The binder, an antibody Fv, covers a patch of β-strands and adjoining loops on a Mop domain-containing protein, including both ends of the target chain. The surface mixes charged and polar side chains with exposed hydrophobic ones.

Target: MNRLRAVVTQIEGEQNLHIITFDYEGSILKMMGLDLPKGLHVKSHVTLGVKPSHVAIAKNLSGELSYSNQLPAKIVSIENGKLLSNILLHVKGSEVQSFLTLSSSMRMNLQVGDDVTLLMKASELFVMEVEGV

Starting design: VH: DVQLQQSGAELVRPGASVKLSCKASGYTFPFLYIHWVKQTPVHGLEWIGAINVDTGYTAYSQKFKGKATKTADKSSSTAYMELRSLTSEDSAVYYCTILDFTRPTGGYWGQGTLVTVSS VL: DIVMTQSPKSMSMSVGERVTLSCKASENVDFELSWYQQKPEQSPKLLIYGLAFRHTGVPDRFTGSGSATDFTLTLSSVQAEDLADYYCGQQDGDKVTFGAGTKLELK

Predicted starting complex, target first:
């Protein structure tokens, strides 16, 4: 599980459906959720979670992507298994894992030191913890 | 290197409470999550819950809600677990651990604390 | 909570045999699945994390695999030092569950 420390800057929505905006070390992140975590409000400090299998990587990105969350990142390690590639990314002051198929990692020629774009869908990002609750 | 040092063995009477400790040292993680795991010959490893030592956030297995209470002391990097209303079913080895199911940091376990409940 | 079911409860094997340990989940489990080895009088030792990645120092004869609800730990050629209890564990959000274990012993 990847963990990111963030601060809530905006909460939009009605009843069950919410779009929550966060400041993550100067970058904007968005989450799409059905129910608000208990005690969540603007200026709340939170720990966000995202599964390594839900983190995508773009290399030499051009055009537009529907991903709401796009962060500059650098590859700091690569661990290849038989079928999987475990990519460790440095993002701001954190490390984030991405699990790719080995074939995708090889096709993209991913290497330690590459500058890439980390991608997360708003629907795959979630609040793990709210400070003070 | 990361080390988890647990408190010593406990011999306690039915109906009493016991408070176990787990002190972490040498960690470099942004947050310290300490997990507690019960082990018996019958059930093997059973997850009790976790605490974020830095924030006090807790998660519990449904089975252990009401039995176990977790607290932490951030300044000493120490997690505590209190087991209340002890019965013979609570006799076990209790581990603290840093679990991570996608990273090698899930390899840090305390030495275990034997709790024996006898009349 | 996701229930992890390990089978068999125990196995008797000869040195050099291939063995496959099974772990089944009651619901879909992502790649947040690990395998642990535990010898008598010792704490659990991480073998496999992230479904299929070997922890440092774990021999190549150990292979993790599976998908969705069915997961396996395979030993290609069992050695005497591999006699232990084996547990699978998974995380879903902030909650963790383990299987009840499989004991591997000499025939």
């Amino acid at each position: 599980m990847n963990r990111l420390r963030a601060v809530v800057t905006q909460i939009e929505g009605e009843q069950n459906l919410h779009i929550i905006t966060f400041d993550y070390e100067g970058s904007i992140l968005k989450m799409m959720g059905l129910d608000l975590p208990k005690g969540l409000h603007v200026k709340s400090h939170v720990t966000l979670g995202v599964k390594p299998s839900h983190v995508a990587i773009a290399k030499n990105l051009s055009g537009e992507l529907s991903y709401s969350n796009q962060l500059p990142a650098k590859i700091v390690s690569i661990e290849n298994g038989k079928l999987l590639s475990n990519i460790l990314l440095h993002v701001k002051g954190s490390e984030v894992q991405s699990f790719l198929t080995l074939s995708s990692s090889m096709r993209m020629n991913l290497q330690v030191g590459d500058d890439v774009t980390l991608l997360m869908k708003a629907s795959e990002l979630f609040v793990m913890e709210v400070e003070g609750v | 290197d990361v080390q988890l040092q647990q408190s010593g063995a406990e011999l306690v009477r039915p109906g009493a409470s016991v408070k176990l400790s787990c002190k972490a040292s040498g960690y470099t993680f942004p947050f310290l999550y300490i997990h507690w795991v019960k082990q018996t010959p019958v059930h093997g490893l059973e997850w009790i819950g976790a605490i974020n030592v830095d924030t006090g956030y807790t998660a519990y297995s449904q089975k252990f809600k009401g039995k176990a209470t977790k607290t932490a002391d951030k300044s000493s990097s120490t997690a505590y677990m209190e087991l209340r209303s002890l019965t013979s079913e609570d006799s076990a080895v209790y581990y603290c651990t840093i679990l991570d199911f996608t990273r090698p940091t899930g390899g840090y376990w305390g030495q275990g604390t034997l709790v024996t409940v006898s009349s | 909570d996701i229930v992890m079911t390990q089978s068999p409860k125990s196995m008797s094997m000869s040195v050099g045999e291939r063995v496959t340990l099974s772990c089944k989940a009651s619901e879909n489990v992502d790649f947040e699945l690990s395998w642990y080895q535990q010898k008598p009088e010792q704490s659990p030792k991480l073998l496999i994390y992230g479904l299929a990645f070997r922890h440092t120092g774990v021999p190549d004869r150990f292979t993790g695999s599976g998908s969705a609800t069915d997961f396996t730990l395979t030993l290609s050629s069992v050695q005497a030092e591999d006699l232990a209890d084996y547990y699978c564990g998974q995380q879903d959000g902030d909650k963790v569950t383990f299987g009840a274990g499989t004991k591997l012993e000499l025939k």

Structures and outcomes here are computed and compared in a model, not measured. Binder residues are marked HC (heavy chain) or LC (light chain), and unmarked residues belong to the target. Numbering is sequential along each chain. Each variant is built on and compared with the best design so far, called the reference.

## Variant 1

HC P30T with HC T102P gives a worse predicted binder. Proline at HC 102 still rests against P52 and F99 and keeps its backbone hydrogen bond to Q97, but it lacks the hydroxyl that bonds to Q97 and the M1 backbone. HC 30 also loses its backbone bond to R5. Either loss could contribute.

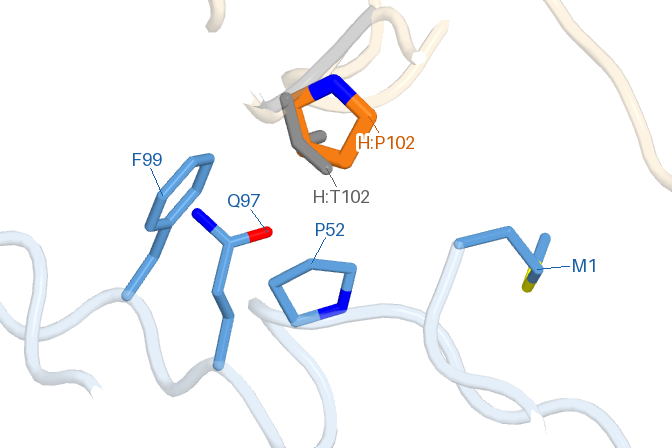
HC T102P beside M1, P52, Q97 and F99, with the old side chain gray, the new one orange and target residues blue. The close-ups each come from a single predicted structure, whose polar contacts are dashed; some don't hold up in repeat predictions, and the text doesn't count them.

## Variant 2

Combining HC F31W, HC T102A and LC D92L is predicted to reduce binding. The tryptophan extends its contact from R5 and T47 to R3 and L4, while LC 92 only grazes K51, as before. Alanine at HC 102 gives up the side-chain hydrogen bonds and the contact with P52, which may outweigh the added packing.

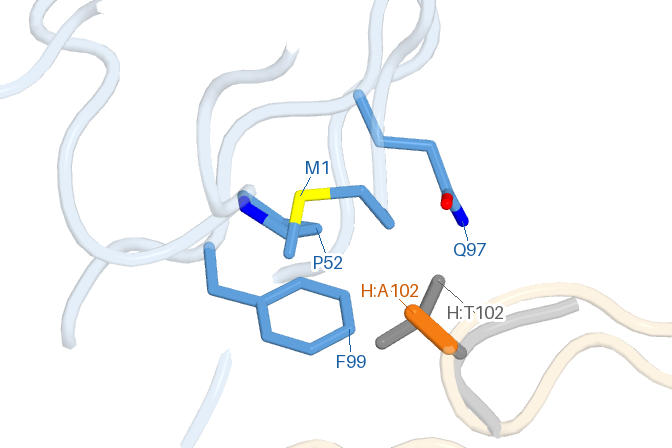
HC T102A with M1, P52, Q97 and F99.

## Variant 3

With HC Y33H and HC T55A in place, the binder is expected to bind worse. Both original residues hydrogen-bond to E129. Histidine keeps its bond but stops packing against E129, and alanine has no hydroxyl to offer. A carboxylate at an interface needs donors to replace the water it sheds, so E129 is probably less well satisfied.

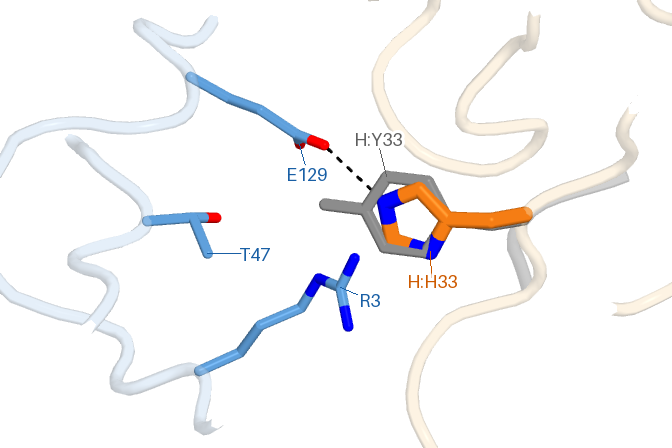
HC Y33H with R3, T47 and E129.

## Variant 4

On introducing HC N52P and HC Y57V, predicted binding goes down. Valine maintains the tyrosine's contact with E129 and adds E131, but proline cannot supply the asparagine's hydrogen bond to E129. Packing appears to be a poor substitute for a donor here, although proline may also strain the loop.

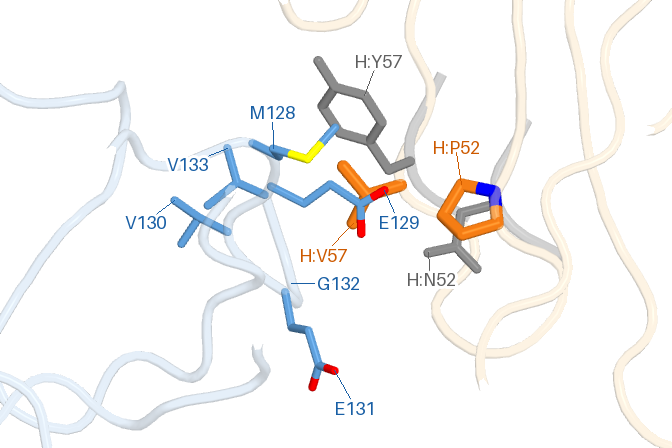
HC Y57V and HC N52P beside the target segment from M128 to V133.

## Variant 5

HC T102W with HC R103H is modelled as looser than the reference. Tryptophan spreads onto M1, K51 and S53 but loses the threonine's side-chain hydrogen bonds, and histidine drops the arginine's bonds to Q97 and the E95 backbone. LC E32 also releases M1. New salt bridges from LC D30 and LC E32 to K51 apparently do not compensate.

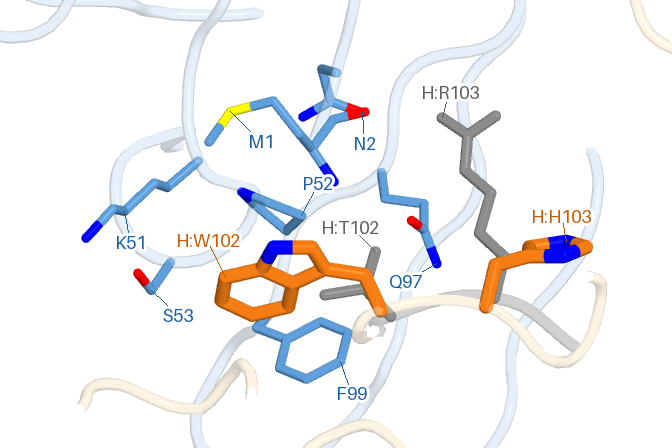
HC T102W and HC R103H among M1, K51, P52, S53, Q97 and F99.

## Variant 6

For HC T102S, HC R103Y and LC D30S together, predicted affinity declines sharply. Serine at HC 102 preserves most of the threonine's contacts, except the side-chain bond to Q97. Tyrosine bonds to N2 instead of E95 and Q97, and LC 30 loses its bond to S53. Weaker anchoring at Q97 is a likely contributor.

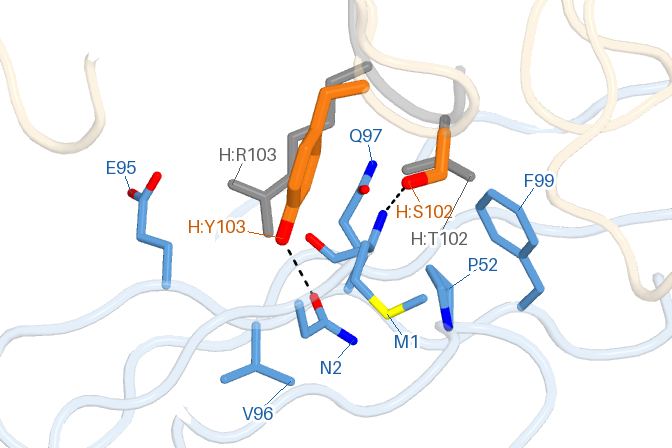
HC T102S and HC R103Y with M1, N2, E95, Q97 and F99.

## Variant 7

LC Y49N with LC F53K makes a worse binder in the model. Asparagine loses the tyrosine's hydrogen bond to E79. Lysine forms a salt bridge with E79 but abandons the ring's contacts with L84, N86 and F99, while HC T102 slips from P52 and HC R103 loses its Q97 bond. This partly hydrophobic patch seems better suited to an aromatic ring than to a charge.

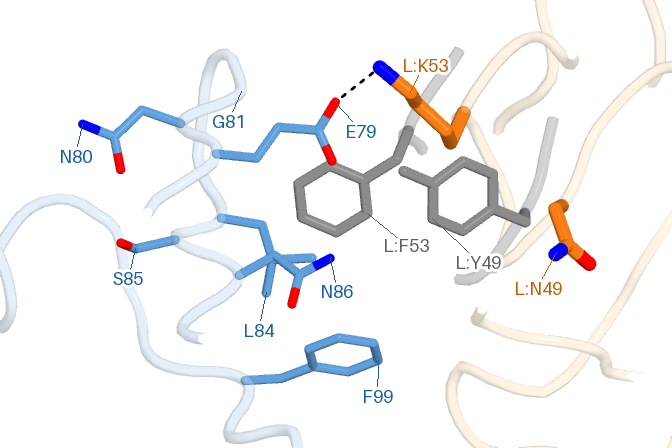
LC F53K and LC Y49N near E79, L84, N86 and F99.

## Variant 8

Combining HC T102R, LC Y49N and LC G50P is predicted to reduce binding greatly. The complex cannot be modelled reliably, so the new contacts are unknown. In the reference, HC T102 sits against P52 and F99, LC Y49 bonds to E79, and LC G50 lies near L84 and F99. Crowding around F99 is one possible cause.

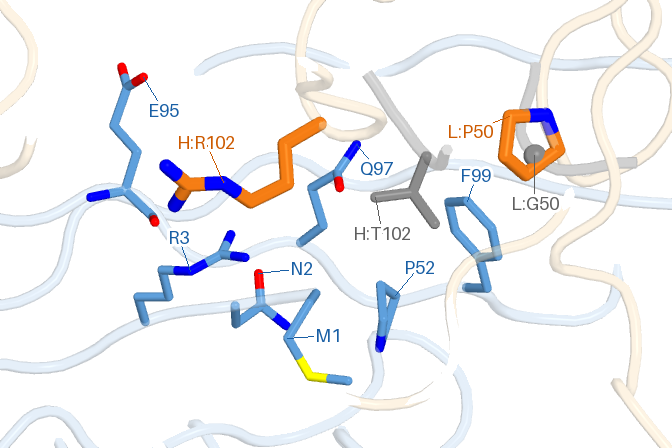
HC T102R and LC G50P near M1, P52, Q97 and F99, with the variant laid onto the reference pose.

## Variant 9

With HC Y33R, HC D100E and HC T102P in place, the binder is expected to bind far worse. HC R33 turns a hydrogen bond to E129 into a salt bridge, though it approaches the positive R3. HC 100, previously free, now pairs with R3. Proline, however, loses the threonine's hold on M1, P52, Q97 and F99 and merely brushes L88 and E95, suggesting that CDR-H3 has been displaced.

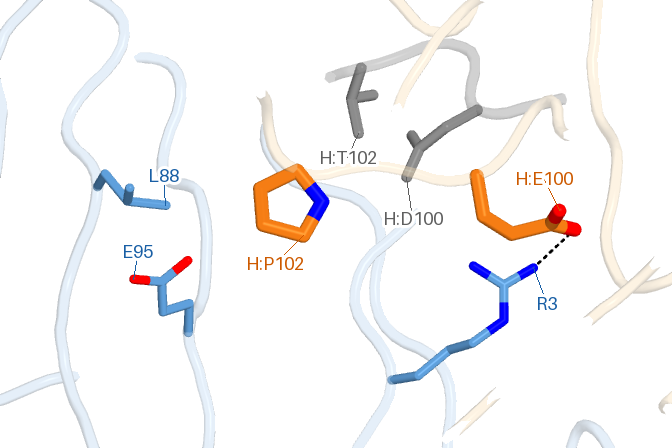
HC T102P and HC D100E near R3, L88 and E95, with the reference binder laid onto the new pose.

## Variant 10

On introducing HC Y33R, LC E32V and LC R54K, predicted binding goes up, and this variant becomes the reference. HC R33 again forms a salt bridge with E129 close to R3, this time with HC T102 intact. Valine trades the glutamate's bond to the M1 backbone for packing against K51 as well as M1. LC 54 stays peripheral.

Nearby, HC D100 takes up a bond to the M1 backbone and LC D30 pairs with K51, while HC T55 loses its E129 bond. Better charge pairing may explain the gain, but no single mutation can be credited.

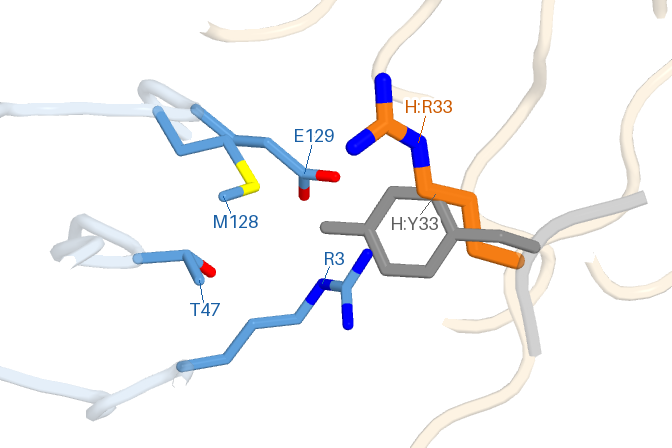
HC Y33R with R3, T47, M128 and E129.

## Variant 11

HC N52Y with HC T102L is modelled as far looser than the reference. No trustworthy arrangement of the complex emerges. Both mutations put larger side chains where small polar ones formed hydrogen bonds, HC N52 to E129 and HC T102 to M1 and Q97, so poor fit is a reasonable but unconfirmed explanation.

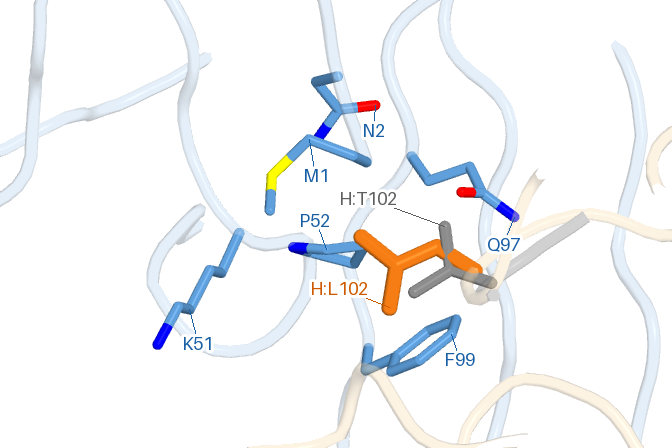
HC T102L near M1, P52, Q97 and F99, with the variant laid onto the reference pose.

## Variant 12

For HC P30T with HC F31H, predicted affinity improves, and both mutations are carried forward. HC F31 had rested on R3 and R5, whereas neither new residue makes a persistent contact. HC R33 gains packing against R3, but the contacts do not clearly explain the improvement. HC P30T also appeared in variant 1, a reminder that a combination's outcome says little about each member.

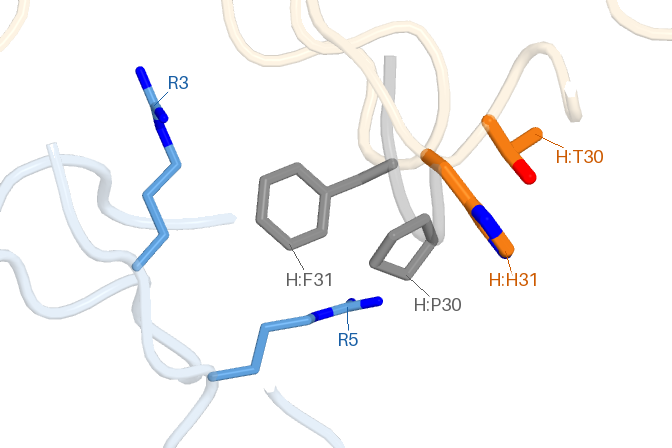
HC F31H and HC P30T beside R3 and R5.

## Variant 13

HC R103Y with LC G50L gives a far worse predicted binder. Its placement on the target is too uncertain to yield contacts. The reference arginine hydrogen-bonds to N2, Q97 and the E95 backbone, a network that tyrosine is unlikely to reproduce fully. Leucine may also need more room than the glycine occupies beside F99.

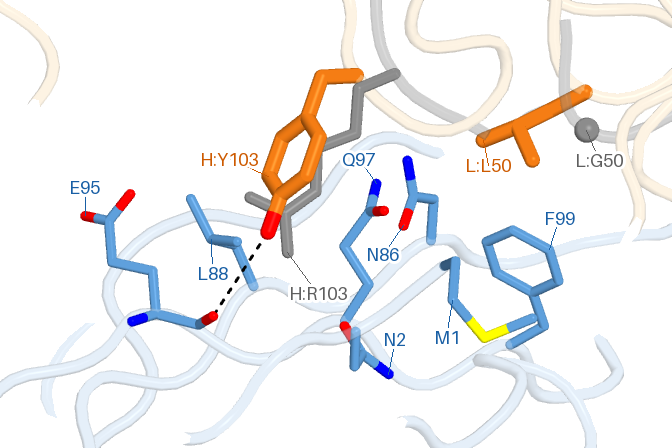
HC R103Y and LC G50L with N2, E95, Q97 and F99.

## Variant 14

Combining HC F29D, LC L51A and LC D94N is predicted to enhance binding, and the result becomes the reference. HC 29 and LC 51 make no lasting target contact before or after, and LC 94 only skims M128. Elsewhere, HC R33 gains a hydrogen bond to T47, while LC D30 loses its K51 salt bridge and bonds to S53 through its side chain instead of its backbone. The effect may be indirect, perhaps through loop shape.

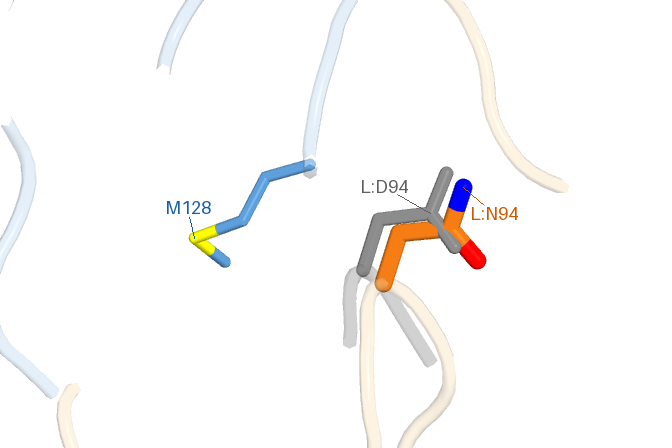
LC D94N beside M128.

## Variant 15

With HC R103Y and LC G50V in place, the binder is expected to bind far worse. Tyrosine keeps the bonds to N2 and E95 but loses the one to Q97. Valine presses on F99, which glycine scarcely reached, while LC V32 leaves M1 and HC R33 loses its T47 bond. Filling the space beside F99 may disturb the wider fit, although the two mutations' effects cannot be separated.

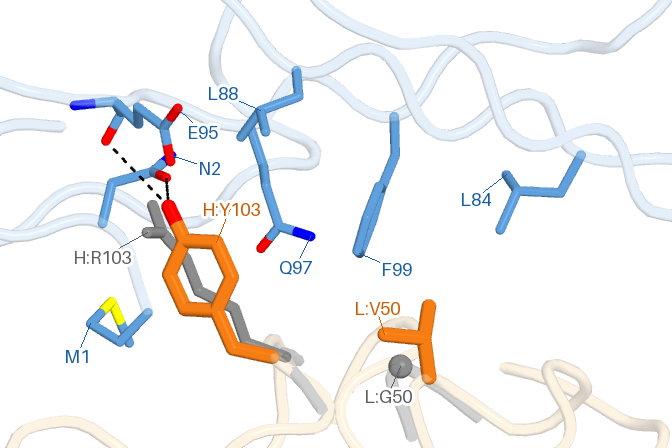
HC R103Y and LC G50V with M1, N2, E95, Q97 and F99.

## Variant 16

On introducing HC H31W and HC T102S, predicted binding goes down steeply. In the current reference, HC H31 hydrogen-bonds to R5. Tryptophan instead covers R3, R5, T47 and E129 and bonds to T47, while HC R33 loses its contacts with R3 and T47. Serine lacks threonine's methyl group, and both the F99 packing and the side-chain bond to Q97 disappear. These losses seem to outweigh new bonds from HC T30 to R5 and HC T55 to E129.

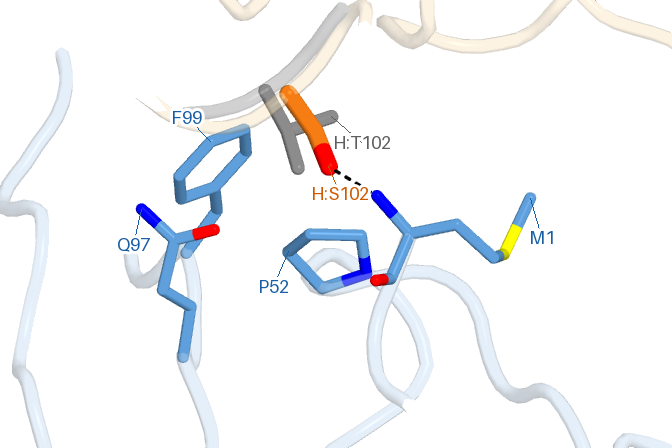
HC T102S with M1, P52, Q97 and F99.

## Variant 17

Restoring three starting residues through HC R33Y, LC K54R and LC N94D gives a complex modelled as looser than the reference. Tyrosine still hydrogen-bonds to E129, and HC T55 regains its bond there, but the salt bridge and the T47 bond are gone. Since both LC positions are marginal to the interface, losing the arginine at HC 33 is a plausible cause, though it is not tested alone.

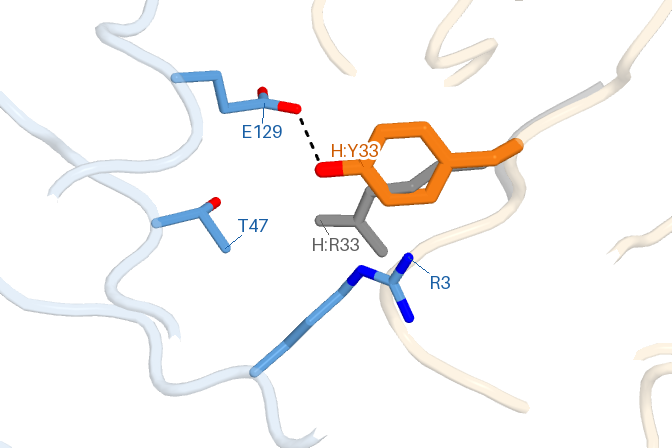
HC R33Y with R3, T47 and E129.

## The resulting design

The best design is variant 14, which has a confidently modelled interface and is predicted to bind far better than the start. It carries HC F29D, HC P30T, HC F31H, HC Y33R, LC E32V, LC L51A, LC R54K and LC D94N.

Final design: VH: DVQLQQSGAELVRPGASVKLSCKASGYTDTHLRIHWVKQTPVHGLEWIGAINVDTGYTAYSQKFKGKATKTADKSSSTAYMELRSLTSEDSAVYYCTILDFTRPTGGYWGQGTLVTVSS VL: DIVMTQSPKSMSMSVGERVTLSCKASENVDFVLSWYQQKPEQSPKLLIYGAAFKHTGVPDRFTGSGSATDFTLTLSSVQAEDLADYYCGQQDGNKVTFGAGTKLELK

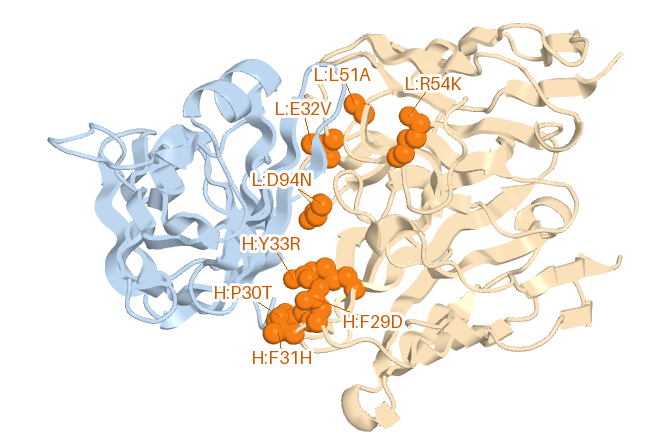
The final complex, with the target pale blue, the binder pale orange and side chains that differ from the start as orange spheres.

Every variant changes several residues, so preferences at single positions are inferences. At the center of the interface, the predictions favor threonine at HC 102, a small side chain that both packs against P52 and F99 and hydrogen-bonds to M1 and Q97. Beside it, they favor arginine at HC 103, whose long, donor-rich side chain reaches N2, E95 and Q97.

Around E129, the predictions favor positive charge and hydrogen-bond donors, supplied by HC R33 and HC N52, with HC Y57 packing alongside and HC D100 countering the neighboring R3. Polar HC T30 and HC H31 meet R5. The L84 and F99 patch suits the aromatic rings of LC F31 and LC F53, with LC Y49 bonding to E79 at its edge. LC V32 offers a compact nonpolar surface to M1 and K51, and LC D30 bonds to S53.

The predictions disfavor combinations that replace HC T102 or HC R103, enlarge LC G50, put tryptophan at HC 31, exchange LC F53 for a charge, or remove donors from E129 without compensation. Extra packing and new salt bridges do not rescue the variants that weaken the hydrogen bonding to Q97.